# Fitting a nanobody to a greasy patch ringed with charge

How do you cover a hydrophobic surface without stranding the charges around it? On this helix-turn-helix transcriptional regulator from Paenibacillaceae, the largely helical site mixes valine, leucine, isoleucine and methionine with arginine, lysine and acidic residues. Burying the first group tends to pay, while burying the second without polar partners is costly.

The target sequence is MNQEVIIFGQVIQRLRKVKNMTQEKLSETANLERTFISYLENGHKVPSLITVFQLANGLGIEASSLIKMVEDEIKRSRKR

The starting nanobody (VHH) is EVQLVESGGGLVQAGGSLRLSCVASGIIDEDSIMAWYRQPPGNERDWVATIWSSYTDYADSVKGRFTVSRDNAKNTLYLQMNSLEPEDTATYYCWDDDKKIWGQGTLVTVSS

The predicted pose of the binder on its target:
């Protein structure tokens, strides 16, 4: 499993939970199936570019901000 | 053992301002996710604002009025609250998502 995919899923989950959003709520705001969000959060599916934009919109942030956070988290994991 | 301590709460008239502080007993990593929440009397704890690195996000009810920031040299997270309304009355809590710890809270009361 690609580490970037695992970390992406972890970032999505953290941002969602911090905002008190359920997977169901995010599925509604991102226009994605709840089970697909579950697979993404657990690192079992690779998101397409379009999926990344859908998730960012659903979380109420810019896609560039989401990707930057994933990039930052990858750097933090390598320092550990 | 890392602890978070909020301060700066108090009684303020509607339209007024307060700045809340959250001091960590350890170093705050600028890449960490930290957040403010509030719990109005008799209600559930609601999300207010999040900061990670240089990015911020706000609940709709506070956008344009509240600003979250941090000073890593002081291990301190801030919440600047402007144009306060009675509906902002709540106990405000600081959260460190990396360490999964809450502060003890600081009470803000906004009178009309």
């Amino acid at each position: 499993m690609n580490q970037e995919v695992i970390i992406f899923g972890q970032v999505i989950q953290r941002l969602r939970k911090v905002k008190n959003m359920t997977q169901e709520k995010l599925s509604e705001t991102a226009n994605l199936e709840r089970t697909f969000i579950s697979y993404l959060e657990n690192g079992h599916k690779v998101p397409s570019l379009i999926t990344v934009f859908q998730l960012a919109n659903g979380l109420g942030i810019e896609a560039s901000s989401l990707i930057k956070m994933v990039e930052d988290e990858i750097k933090r994991s390598r320092k550990r | 053992e890392v602890q978070l301590v909020e301060s700066g709460g108090g009684l303020v008239q509607a339209g007024g301002s307060l700045r809340l502080s959250c001091v960590a007993s350890g170093i705050i990593d600028e890449d960490s996710i930290m957040a403010w929440y509030r719990q109005p009397p008799g209600n559930e704890r609601d999300w207010v604002a999040t900061i990670w690195s240089s990015y911020t996000d706000y609940a709709d009810s506070v956008k344009g009025r509240f600003t979250v920031s941090r000073d890593n040299a002081k291990n301190t997270l801030y919440l600047q609250m402007n144009s306060l309304e009675p509906e902002d009355t709540a106990t405000y809590y600081c959260w460190d998502d990396d360490k999964k710890i809450w502060g003890q809270g600081t009470l803000v009361t906004v009178s009309s």

Numbering runs sequentially along each chain, without an antibody scheme. Every structure and binding outcome here comes from computation, with nothing measured. Each variant is built on and compared with the template, the best design so far.

## A35Y/T50I

Is A35Y/T50I predicted to bind tighter, looser or the same? Much looser, so the template stays.

The binder's A35 (CDR1) only grazes target V18, while its T50 (CDR2) rests against that valine. The variant yields no reliable binding pose. Enlarging both side chains may overcrowd the spot, but their effects can't be separated.

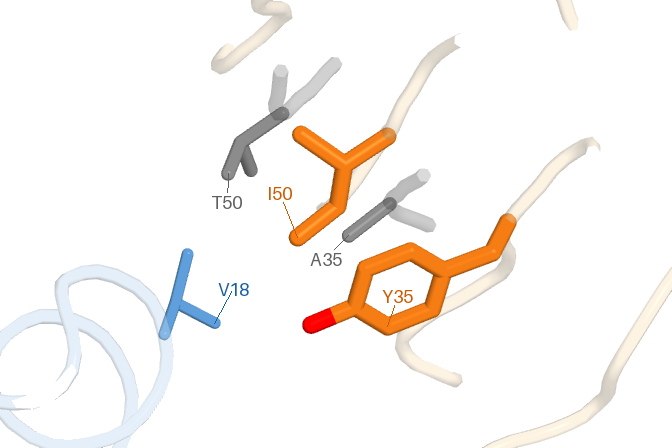
Close-up of A35Y/T50I near target V18, with old side chains in gray, new ones in orange and target residues in blue. In every panel, a dashed line is a polar contact in that particular model; some don't hold up in repeat predictions, and the text doesn't count them.

## I33V

Is the I33V variant expected to bind worse? Yes, far worse, and it is dropped.

I33 in CDR1 leans on target R14. With valine, the model cannot place the nanobody with confidence. The shorter side chain may leave a gap, though no new contacts are available to explain so large a loss.

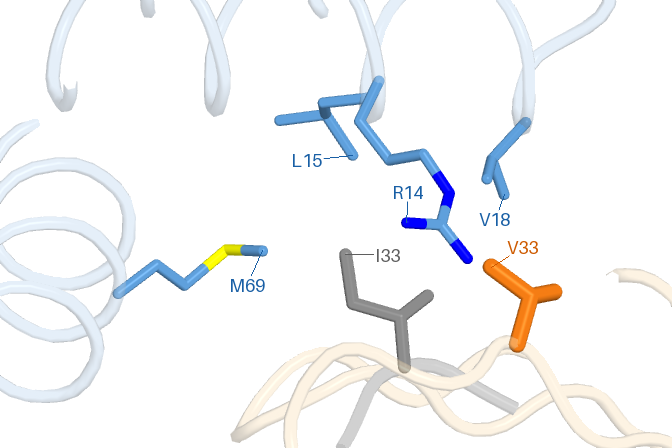
I33V with target R14, L15, V18 and M69.

## Y55L/D57N

Does Y55L/D57N compromise predicted binding? Yes, severely, and the template stands.

In CDR2, Y55 lies against target S65 and K68, and D57 forms a salt bridge with target K19. Leucine removes the ring and asparagine the charge. No trustworthy complex emerges, and either replacement could be responsible.

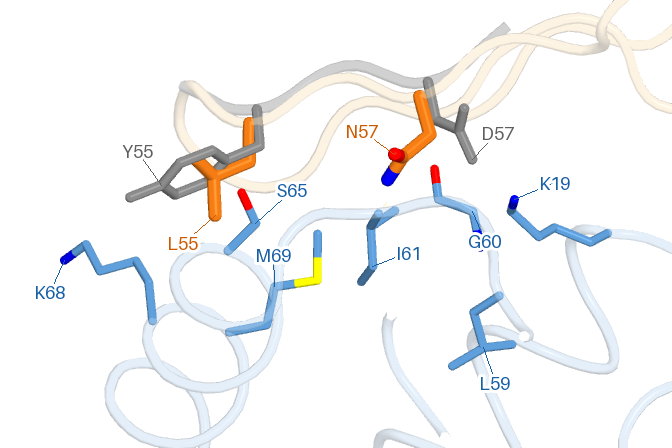
Y55L/D57N with target K19, I61, S65, K68 and M69.

## I33L

If we introduce I33L, should we expect an improvement? Yes, predicted binding improves, and this becomes the template.

Leucine keeps the contact with target R14 and also reaches V18. Nearby, the binder's W52 gains contact with target R14 and a hydrogen bond to E73. The binder's D31 no longer sits close to the like-charged target D72, although its D97 loses touch with V18. Leucine and isoleucine are the same size, so branching farther from the backbone probably lets the interface settle better.

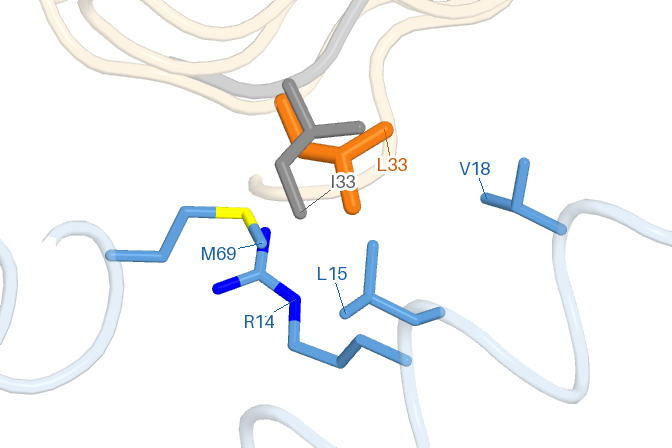
I33L with target R14, L15, V18 and M69.

## Y55S/D57W

What is the modelled verdict on Y55S/D57W: tighter, looser or the same? Looser, so neither replacement is kept.

Y55 now covers target I61, S65 and M69, whereas serine hardly reaches the surface. Tryptophan at 57 finds target L15, I61 and M69 but gives up the K19 salt bridge. The new hydrophobic contact apparently fails to cover the combined losses.

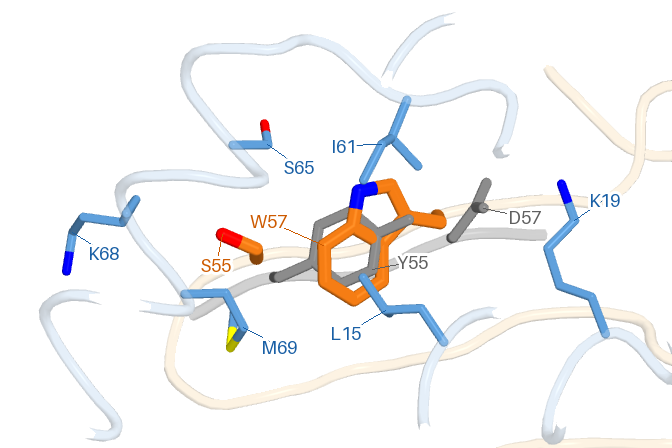
Y55S/D57W with target L15, K19, I61, S65 and M69.

## D97S

Is D97S predicted to bind worse? Yes, and the aspartate stays.

This CDR3 residue trades its salt bridge with target R14 for a hydrogen bond, and the binder's D31 loses its hold on target R76. A neutral hydroxyl seems a weaker partner for this arginine than a carboxylate.

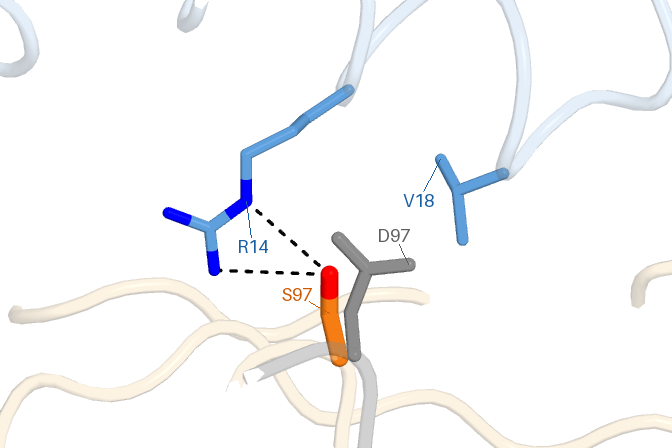
D97S with target R14 and V18.

## S54D

Does S54D compromise binding in the model? No, it roughly matches the template, which is retained.

S54 in CDR2 merely brushes target D72, and aspartate merely brushes target K68. No salt bridge forms, which may be why the added charge makes little difference.

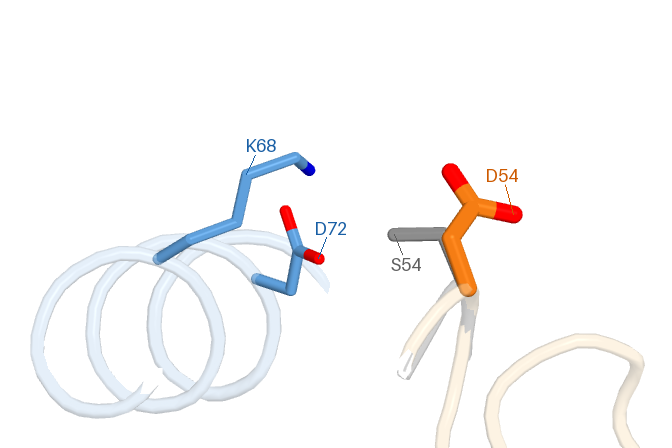
S54D with target K68 and D72.

## D31I/Y55I

Should we expect D31I/Y55I to improve the binder? Yes, the prediction is better, and the pair enters the template.

In CDR1, D31 touches target R76 and makes a backbone hydrogen bond with it. Isoleucine loses that bond but nestles against both R76 and D72, plausibly suiting a spot with an acidic neighbor. At 55, isoleucine keeps target S65 and M69 and exchanges I61 for K68. The binder's D29 also settles against R76. The credit belongs to the pair, since neither replacement is tested alone.

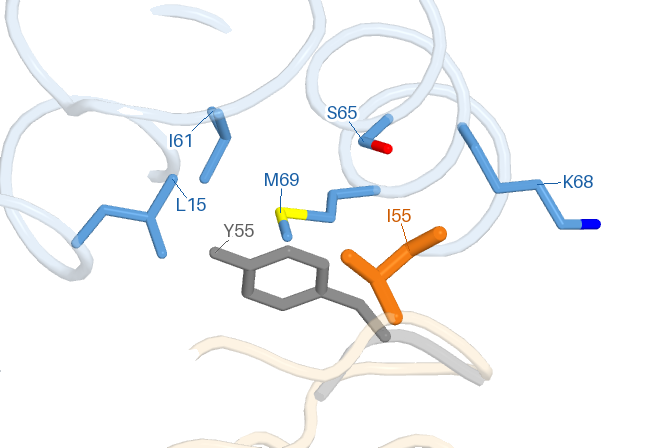
Y55I with target I61, S65, K68 and M69.

## D98L

Does D98L come out tighter, looser or the same? Far looser in the prediction, so it is discarded.

D98 in CDR3 forms salt bridges with target R14 and R76, and leucine scarcely contacts either. The similar size cannot make up for the missing charge, suggesting that this carboxylate is an anchor between the arginines.

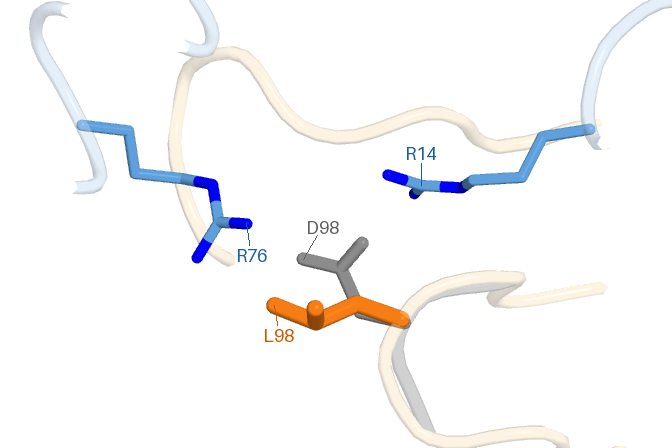
D98L with target R14 and R76.

## W52Y/Y58L

Is the W52Y/Y58L variant expected to bind worse? No, better, and it becomes the template.

W52 in CDR2 sits among target V11, R14, L15, M69 and E73, hydrogen bonding to E73. Tyrosine keeps the hydrophobic contacts and the E73 bond, and turns the R14 contact into a hydrogen bond. A ring tipped with a hydroxyl suits a greasy hollow with a charged rim. The binder's K100 also ends its close approach to the like-charged R14. Position 58, also in CDR2, makes no lasting target contact before or after, so W52Y is the likelier contributor, though it isn't isolated.

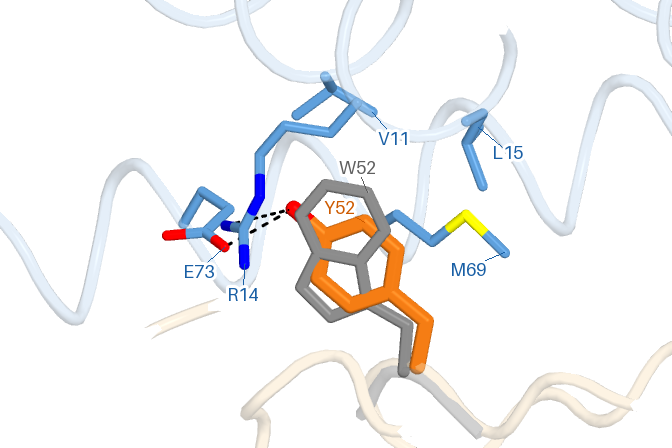
W52Y with target V11, R14, L15, M69 and E73.

## D29N/Y52D

Does D29N/Y52D compromise predicted binding? Yes, badly, and the template is unchanged.

Asparagine removes the charge that D29 in CDR1 uses to pair with target R76. Aspartate at 52 puts a small acid where the ring met hydrophobic residues and target E73. Either could be damaging, and the model finds no dependable pose.

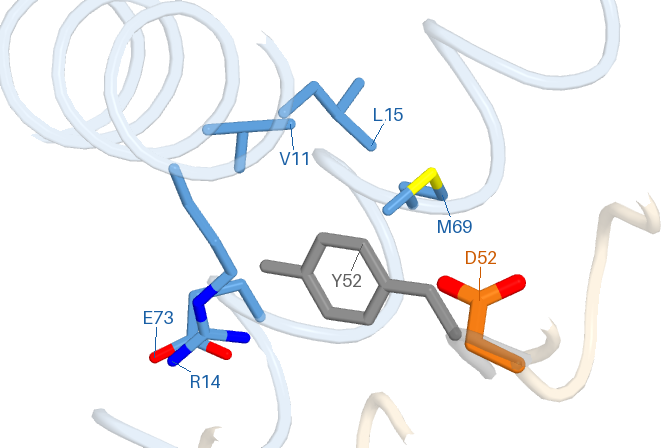
Y52D with target V11, R14, L15, M69 and E73.

## S32E

Should we expect a gain from S32E? No, the model shows no meaningful change, and the serine stays.

Both side chains at this CDR1 position only skim target R76. Elsewhere, the binder's D97 gains contact with target V18 while its D29 lies less snugly against R76. Being near an arginine seems to earn an acid little unless they actually pair.

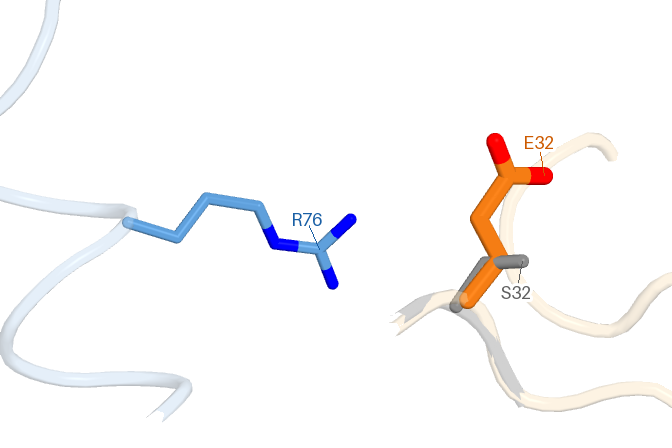
S32E with target R76.

## Y52R/I55T

Is Y52R/I55T modelled as tighter, looser or the same? Much looser, so it is set aside.

Arginine forms a salt bridge with target D72 and still touches M69, but abandons V11, L15 and the hydrogen bonds to R14 and E73. Threonine hydrogen bonds to target S65 while losing M69. The binder's S53 also loses its hydrogen bond to D72. The new polar links, and small gains around target L15 and V18, appear to be poor compensation.

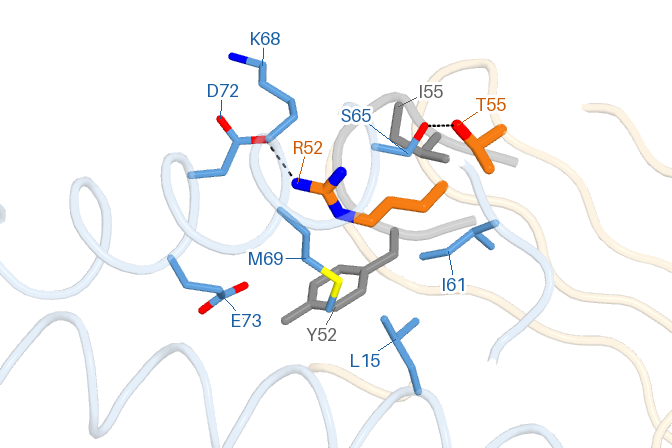
Y52R/I55T with target L15, S65, M69, D72 and E73.

## Y52W/I55V

Is Y52W/I55V predicted to bind worse? Yes, and the template holds.

Tryptophan fills the same hollow but lacks tyrosine's hydrogen bond to target R14, and the binder's K100 again approaches that arginine. Valine keeps target S65 and M69 and adds K68. The result fits a preference for tyrosine at 52, although the smaller valine may contribute.

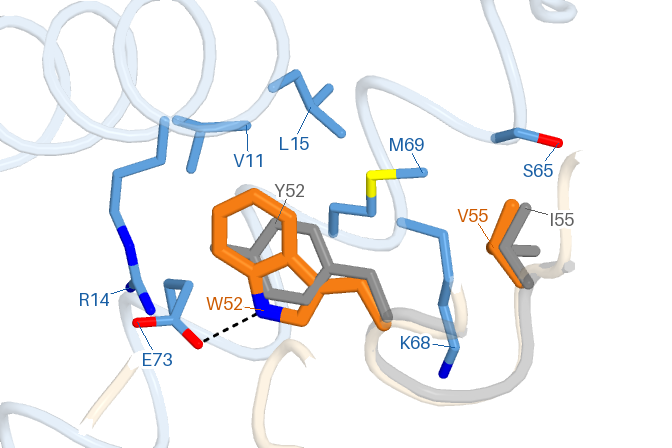
Y52W/I55V with target V11, R14, L15, S65, M69 and E73.

## D29Q/D57Y

Does D29Q/D57Y compromise binding in the model? Yes, so both aspartates stay.

Glutamine loses the salt bridge to target R76 and almost all contact with it. Tyrosine keeps target I61 and adds L15, but forfeits the K19 salt bridge. As with D57W, added hydrophobic contact accompanies a decline, though both variants carry a second replacement.

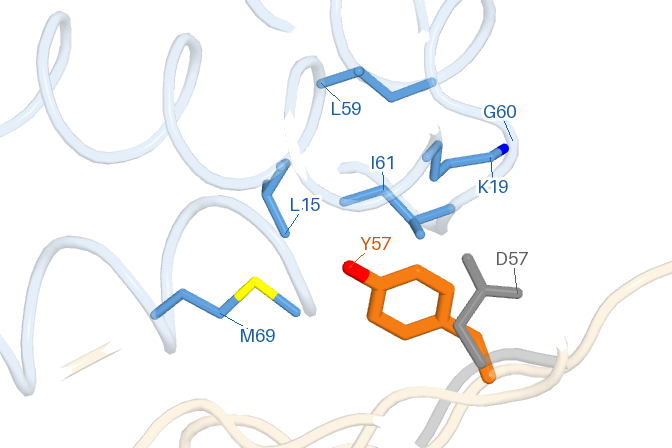
D57Y with target L15, K19 and I61.

## I55F/D97V

Should we expect I55F/D97V to help? No, expect a steep decline, and neither is adopted.

Phenylalanine adds bulk where I55 meets target S65 and M69, and valine removes the charge paired with target R14. No credible pose results. Earlier templates accommodated a ring at 55, while D97S alone hurt, so suspicion falls more on D97V.

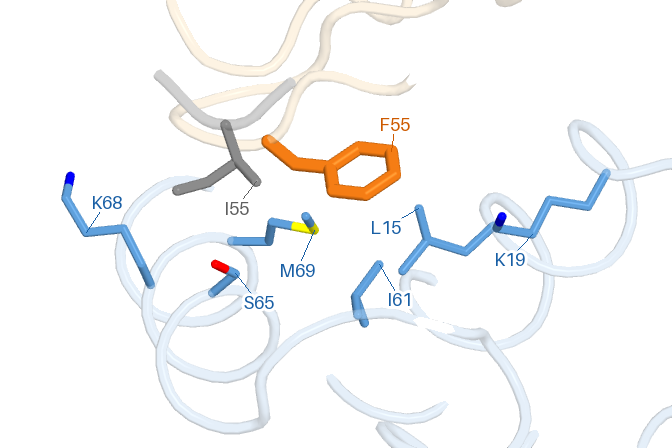
I55F with target I61, S65, K68 and M69.

## Y52N/I55D

What is the predicted verdict on Y52N/I55D: tighter, looser or the same? Far looser, and the template remains.

Of tyrosine's target partners, asparagine keeps only M69. Aspartate at 55 hydrogen bonds to target S65 but leaves M69. Small polar side chains probably leave too much of the hydrophobic patch uncovered.

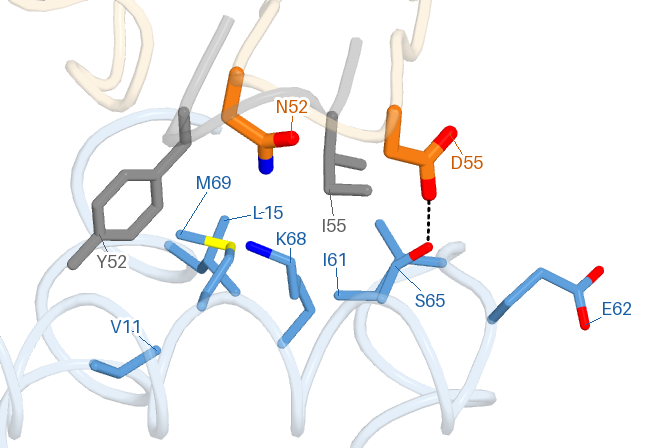
Y52N/I55D with target V11, L15, S65 and M69.

## The resulting design

The best design carries D31I/I33L/W52Y/Y55I/Y58L. It is predicted to bind far better than the start, with a confidently modelled interface.

Its sequence is EVQLVESGGGLVQAGGSLRLSCVASGIIDEISLMAWYRQPPGNERDWVATIYSSITDLADSVKGRFTVSRDNAKNTLYLQMNSLEPEDTATYYCWDDDKKIWGQGTLVTVSS

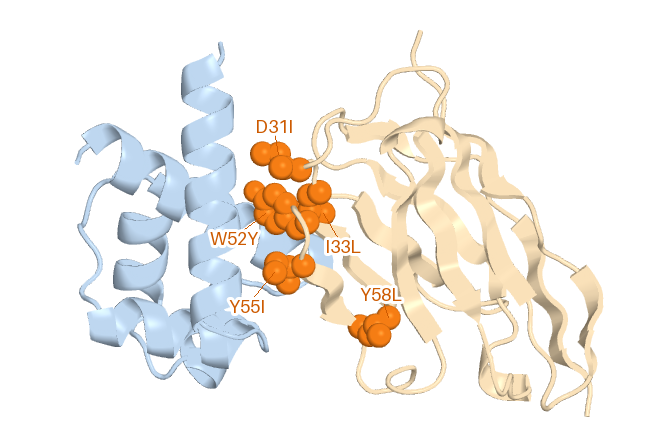
The whole final complex, with the target in pale blue, the binder in pale orange and side chains that differ from the start as orange spheres.

## What this target wants

The predictions favor a hydrophobic center. Binder position 52 does best with tyrosine, which covers target V11, L15 and M69 while hydrogen bonding to R14 and E73. Leucine at 33, against target R14 and V18, beats isoleucine and valine. Isoleucines at 31 and 55, favored as a pair, cover target D72, E73 and R76, and S65 and M69, respectively. The untested framework residues Y37 and W47 lie against target V18, and the binder's S53 hydrogen bonds to target D72.

Around that center, the predictions favor aspartates that meet the target's basic residues directly: D98 with R14 and R76, D97 with R14, D29 with R76 and D57 with K19. The evidence is cleanest for D97 and D98, each replaced alone.

They argue against neutralizing those acids, shortening position 33, or enlarging 35 and 50 together. Variants that lose the ring at 52 or put a small polar residue at 55 also fare poorly, though always with another replacement present. Extra acids at 32 or 54, which find no firm partner, bring no predicted gain.